# Changing a minibinder against a DUF1579 protein

The surface this binder covered was a stretch of strands and loops on a DUF1579 domain-containing protein from Xanthomonadales. Tryptophans, leucines and valines made much of it oily, while the loops added aspartates and asparagines. The 65-residue minibinder met it mainly with its second helix and the loop just before it.

Target sequence: MPEPPIWSRIEPSIGQETVMRGRLSTLLFGVLLCTGPAQGQTPPPACTSEAHRQFDFWLGDWEVDGGTDGKTPVGKSSITRVAKGCAIHENWRSANGGDGHSLNALDPATGQWNQFWVGADGVILRLAGGIEDGAMVLGGTLDLANGKPQLQRVTWTPMADGRVSQRWETSDDDGKHWTTSFLGFYRNAK

Starting binder: MSEFERLAEQLVELAKESIDPADKLHALYGARALRKADPGSPEAQRLARRARRNIRKMRRQIARQ

Structures and outcomes alike came from computing and comparing modelled complexes, and nothing was measured. Each variant was made from the best design so far, called the reference, and compared with it.

## 1. Positions 19, 29 and 36

The predicted effect on affinity of isoleucine 19 to glutamate, tyrosine 29 to tryptophan and lysine 36 to aspartate was severely detrimental. No reliable placement of the binder emerged.

In the reference, Ile19 rested on the target's Gly67, Thr72 and Val74, Tyr29 on its Val123, Ile124 and Leu142, and Lys36 on its Ala145. Negative charge or a bulkier ring may have suited these largely nonpolar spots poorly, though the changes could not be separated.

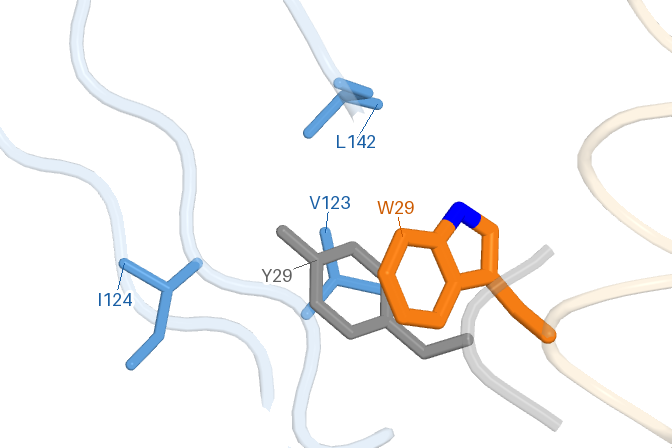
Tyrosine 29 to tryptophan beside the target's Val123, Ile124 and Leu142, with the old side chain gray, the new one orange and target residues blue. The close-ups each come from a single predicted structure, whose polar contacts are dashed; the discussion ignores those that don't recur across predictions.

## 2. Positions 18, 24 and 28

Changing serine 18 to valine, lysine 24 to glycine and leucine 28 to asparagine sharply reduced predicted affinity and left the binder's position uncertain.

Ser18 had only grazed the target. Lys24, however, had lain against its Trp168 and hydrogen-bonded to its Ser181, while Leu28 covered its Leu142 and Leu144. Glycine tends to loosen helices and asparagine is a poor partner for leucines, so either could have contributed.

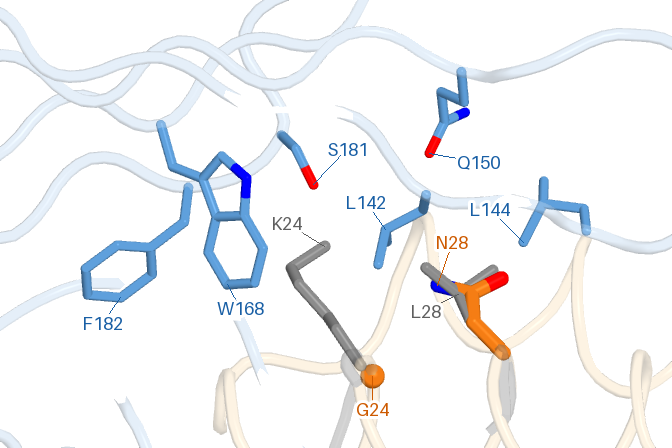
Leucine 28 to asparagine and lysine 24 to glycine, laid onto the earlier pose near the target's Leu142, Leu144, Trp168 and Ser181.

## 3. Positions 20, 26 and 65

With aspartate 20 to tyrosine, histidine 26 to aspartate and glutamine 65 to phenylalanine, affinity was predicted to be lower than the reference's. The modelled complex was unreliable.

Asp20 had hydrogen-bonded to the target's Ser94 and Asn96, and His26 to its Asp121, while Gln65 had no consistent partner. A tyrosine might not have fitted the first site, and an aspartate might have been repelled at the second.

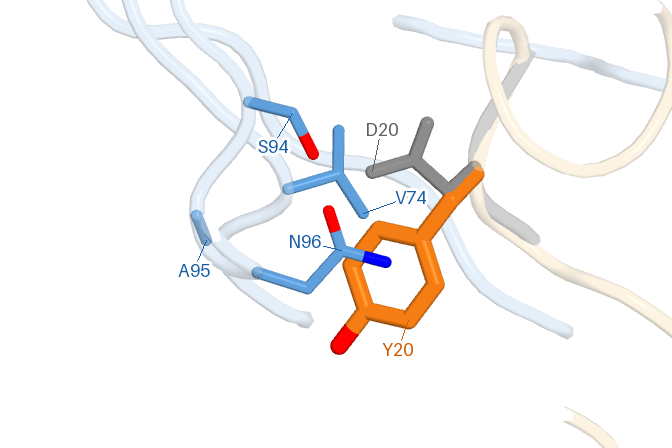
Aspartate 20 to tyrosine near the target's Val74, Ser94 and Asn96.

## 4. Position 36

The thing to know about lysine 36 to arginine was that it left the predicted strength of the interaction about the same.

On the second helix, Lys36 had leaned on the target's Ala145, whereas arginine formed a salt bridge with its Asp143. The trade brought no clear gain, perhaps because exposed charges are already well served by water.

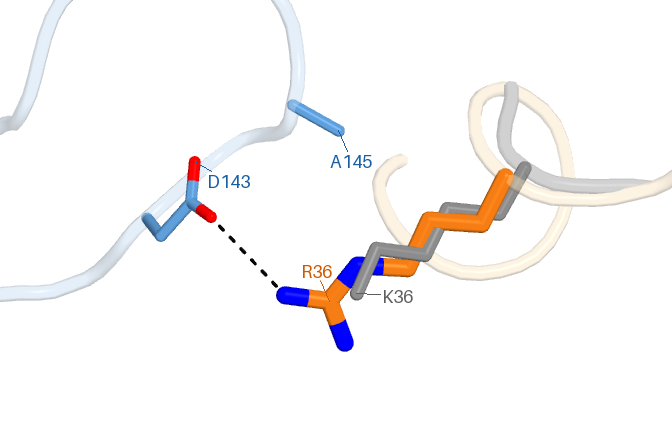
Lysine 36 to arginine with the target's Asp143 and Ala145.

## 5. Position 65

Against the target, the glutamine 65 to methionine form was predicted to perform on a par with the reference.

The binder's last residue now reached the target's Gly67, and its Lys16 paired with the target's Asp172. Meanwhile, Ile19 lost the target's Gly67 and Thr72, and Asp20 lost its bond to the target's Asn96. Gains and losses apparently cancelled, and the starting design remained the reference.

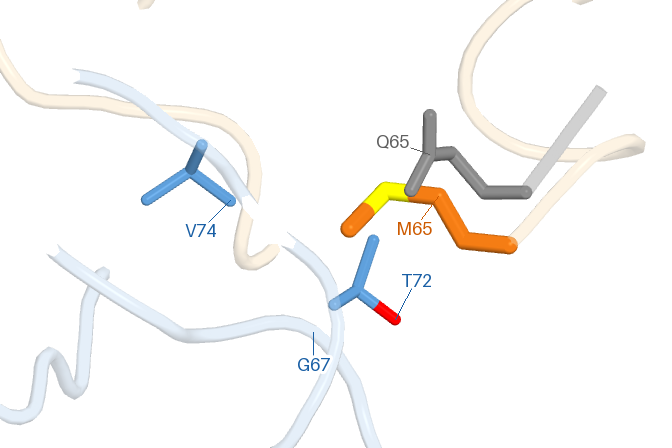
Glutamine 65 to methionine near the target's Gly67, Thr72 and Val74.

## 6. Position 23

Aspartate 23 to glutamine was expected to leave the binder better able to bind, and this variant became the reference.

Early in the second helix, Asp23 had hydrogen-bonded to the target's Asn96. Glutamine kept no stable contact, although the binder's Lys36 gained a salt bridge to the target's Asp143. Glutamine's greater liking for helices may have helped, since the local contacts did not explain the gain.

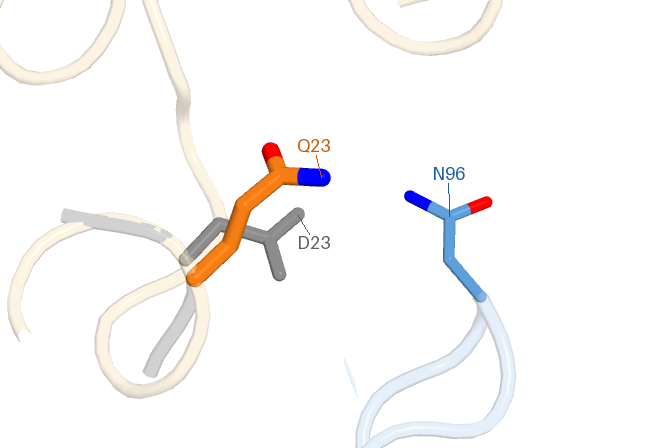
Aspartate 23 to glutamine beside the target's Asn96.

## 7. Position 29

The computed effect on affinity of tyrosine 29 to phenylalanine was beneficial, and the change was carried forward.

Tyrosine had sat on the target's Val123 and Leu142 and hydrogen-bonded to the backbone of its Ile124. Phenylalanine, which lacks the hydroxyl, gave up that bond and nestled against all three. This greasy patch seemed to value a snug ring above a polar link.

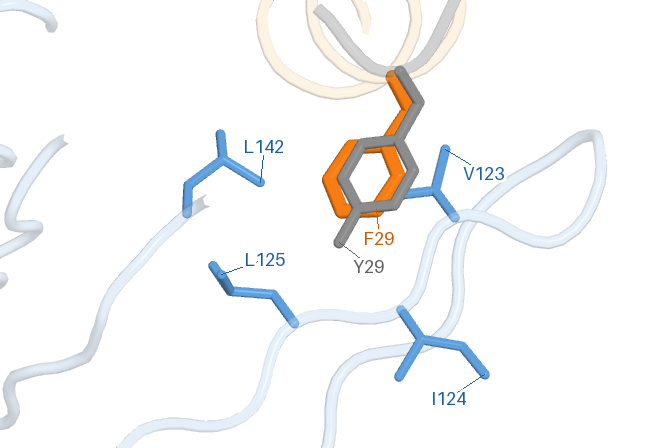
Tyrosine 29 to phenylalanine among the target's Val123, Ile124, Leu125 and Leu142.

## 8. Position 23

The glutamine 23 to serine substitution reduced predicted affinity, so glutamine stayed.

Gln23 had at most brushed the target's Asn96, and serine found no lasting partner. Next door, the binder's Ala22 lost contact with the target's Trp117. Serine, like aspartate, favors helices less than glutamine does, which suggested that this position worked by shaping the helix.

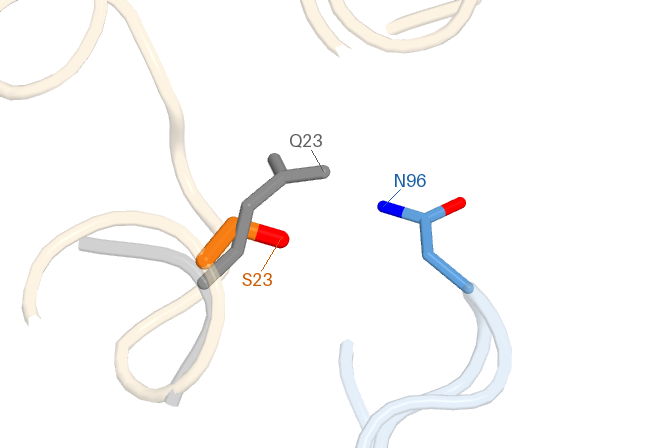
Glutamine 23 to serine beside the target's Asn96.

## 9. Positions 19, 24 and 36

Combining isoleucine 19 to valine, lysine 24 to tyrosine and lysine 36 to histidine gave a modelled affinity far below the reference's, with no convincing arrangement of the two proteins.

Valine shortened the side chain lying on the target's Gly67, Thr72 and Val74. Tyrosine replaced a lysine that had bonded to the backbone of the target's Ser181 and touched its Phe182. Histidine, shorter and mostly uncharged, was unlikely to keep the bridge to the target's Asp143. Any of these could have mattered.

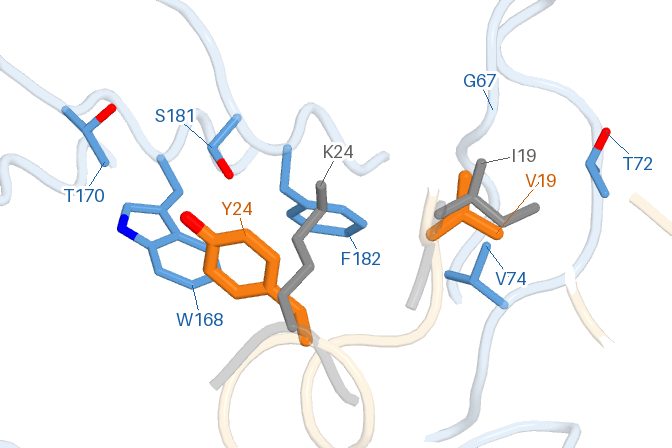
Isoleucine 19 to valine and lysine 24 to tyrosine, laid onto the earlier pose near the target's Thr72, Val74, Ser181 and Phe182.

## 10. Position 26

What stood out about histidine 26 to alanine was that it greatly weakened the predicted interaction. The binder could no longer be placed with confidence.

From the second helix, His26 had pressed against the target's Ala120 and Asp121 and hydrogen-bonded to the latter. Alanine's methyl group cannot make that bond, on which this particular reference may have depended.

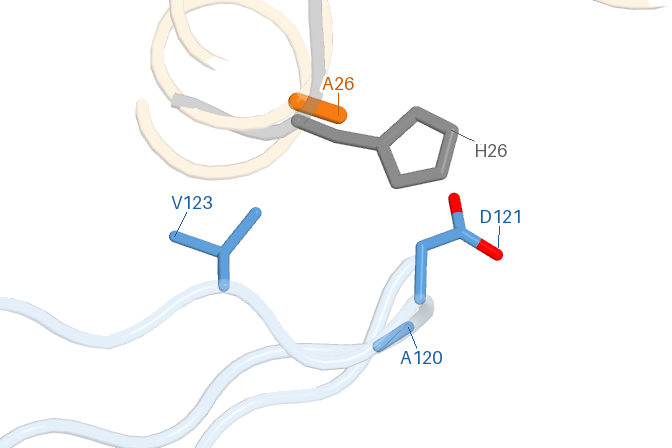
Histidine 26 to alanine near the target's Ala120, Asp121 and Val123.

## 11. Positions 22, 36 and 47

The form carrying alanine 22 to serine, lysine 36 to arginine and leucine 47 to isoleucine was predicted to outperform the reference, and it took over with all three changes.

Ala22 had touched the target's Trp117, whereas Ser22 hydrogen-bonded to its Trp92, whose ring NH can donate to a hydroxyl. Arg36 kept the bridge to the target's Asp143 but lost its Ala145. Position 47, in the third helix, had no regular target contact either way. The new bond was a plausible contributor, but serine was never tried alone, and arginine had been neutral only in an earlier background.

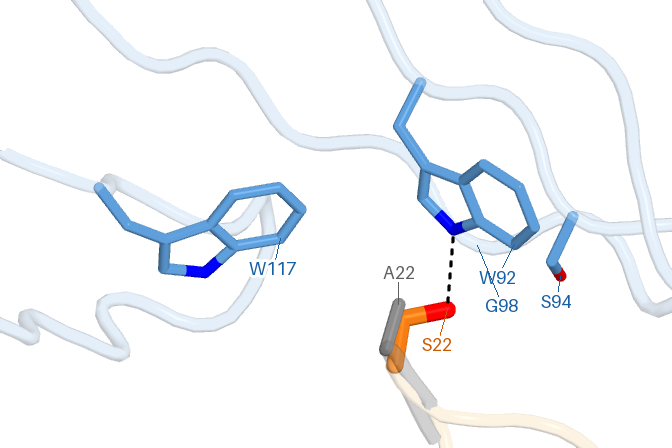
Alanine 22 to serine among the target's Trp92, Ser94, Gly98 and Trp117.

## 12. Positions 24, 28 and 35

Lysine 24 to tyrosine, leucine 28 to methionine and arginine 35 to alanine were together expected to leave the binder much less able to bind. No dependable complex was found.

Leu28 had by now been only lightly engaged. Lys24 and Arg35 had hydrogen-bonded to the target's backbone at Ser181 and Leu144 respectively, with Arg35 also lying along its Ala145 and Asn146. Losing both long, basic side chains may have freed the helix at two points.

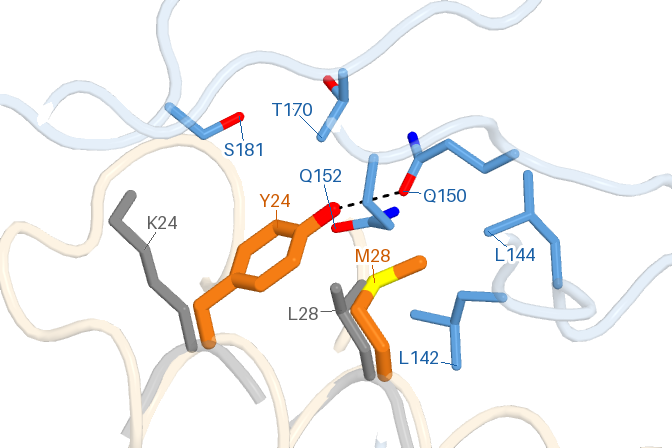
Lysine 24 to tyrosine and leucine 28 to methionine near the target's Leu142, Leu144, Gln150 and Ser181.

## 13. Positions 17, 26 and 49

The predicted effect on affinity of glutamate 17 to glutamine, histidine 26 to alanine and arginine 49 to glutamate was essentially nil.

Positions 17 and 49, in the first and third helices, had no firm target contacts before or after. Ala26 still touched the target's Asp121, without the hydrogen bond. Unlike in variant 10, the modelled interface survived that loss.

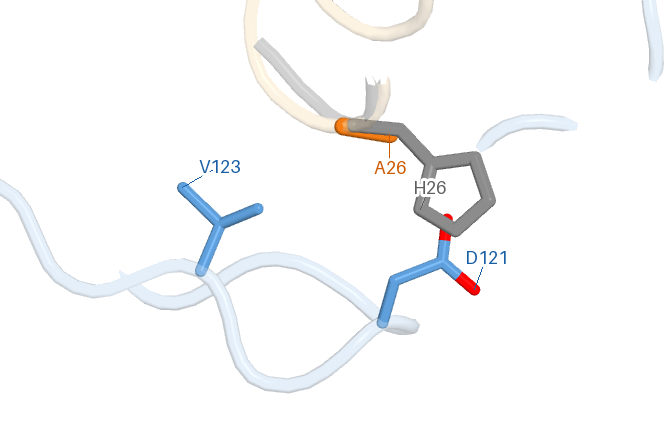
Histidine 26 to alanine with the target's Asp121 and Val123.

## 14. Position 17

Alone, the glutamate 17 to glutamine substitution was neutral for predicted affinity.

Neither side chain engaged the target consistently, so the lost charge presumably had little to act on.

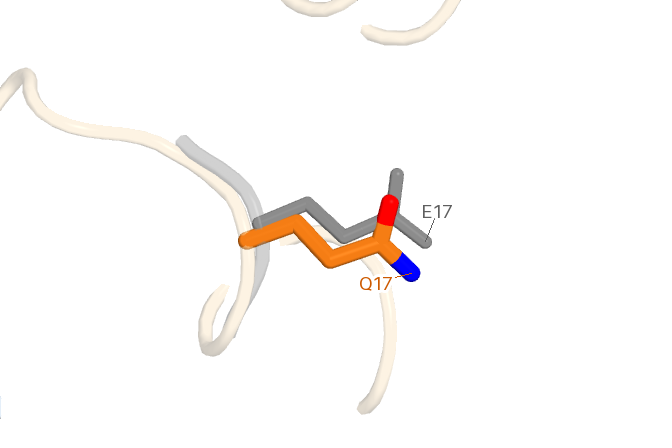
Glutamate 17 to glutamine, with no target residue close enough to be drawn.

## 15. Position 26

With only histidine 26 to alanine, computed affinity was about the same as the reference's.

The bond to the target's Asp121 vanished, leaving alanine to skim that residue and Val123, while the binder's Lys24 settled against the target's Ser181. Since this change had been so costly in variant 10, the changes from variant 11 had apparently made the histidine dispensable. The reference kept it nonetheless.

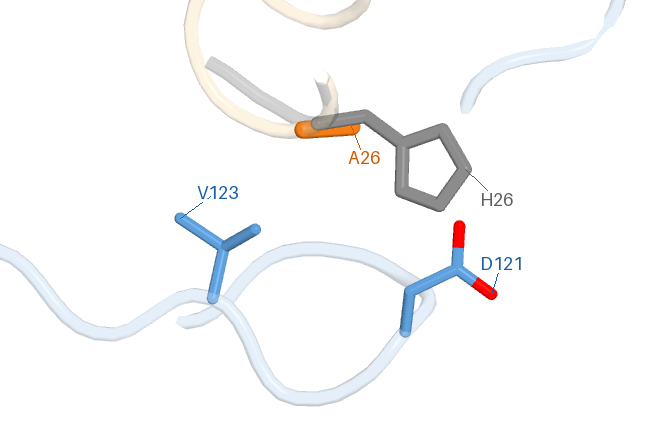
Histidine 26 to alanine beside the target's Asp121 and Val123.

## 16. Positions 24, 29 and 57

The main point about lysine 24 to threonine, phenylalanine 29 to valine and lysine 57 to serine was that they badly weakened the predicted interaction, leaving its geometry unresolved.

Threonine was probably too short to reach the backbone of the target's Ser181, and valine too small to cover its Val123, Ile124 and Leu142. Both also branch near the backbone, which helices tolerate poorly. Lys57, in the third helix, had merely skirted the target's Asn96.

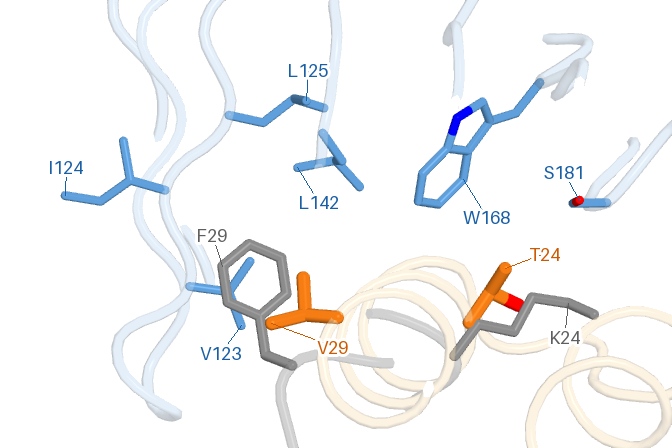
Phenylalanine 29 to valine and lysine 24 to threonine near the target's Val123, Ile124, Leu142, Trp168 and Ser181.

## What this target wanted

Variant 11 was the best overall, with a confidently modelled interface and predicted binding far better than the start's. It carried Ser22, Gln23, Phe29, Arg36 and Ile47.

Final binder: MSEFERLAEQLVELAKESIDPSQKLHALFGARALRRADPGSPEAQRIARRARRNIRKMRRQIARQ

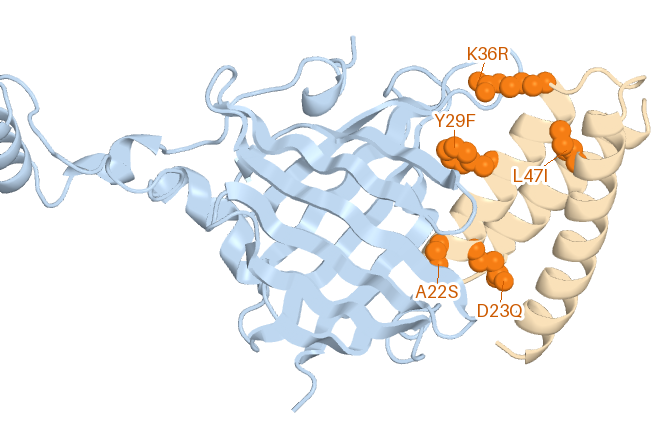
The final complex, with the target pale blue, the binder pale orange and side chains that differ from the start as orange spheres.

The predictions favored nonpolar side chains over the oily surface. The binder's Ile19 covered the target's Val74, Pro21 its Trp92, Trp168 and Phe182, and Leu25 its Trp117, Leu125 and Trp168, though the last two binder positions were never varied. At position 29, phenylalanine beat tyrosine. Glutamine was preferred to aspartate or serine at 23, despite making little contact.

Polar partners surrounded this core: Asp20 for the target's Ser94 and Asn96, Ser22 for its Trp92, Lys24 for its Ser181 backbone, and Arg32, Arg35 and Arg36 for its loop from Asp143 to Asn146. His26, facing the target's Asp121, mattered greatly in one background and little in another.

The predictions argued against replacing Lys24, putting tryptophan or valine at 29, or introducing acids at 19, 26 or 36. Each of those warnings came from combined changes, so none could be pinned on a single residue.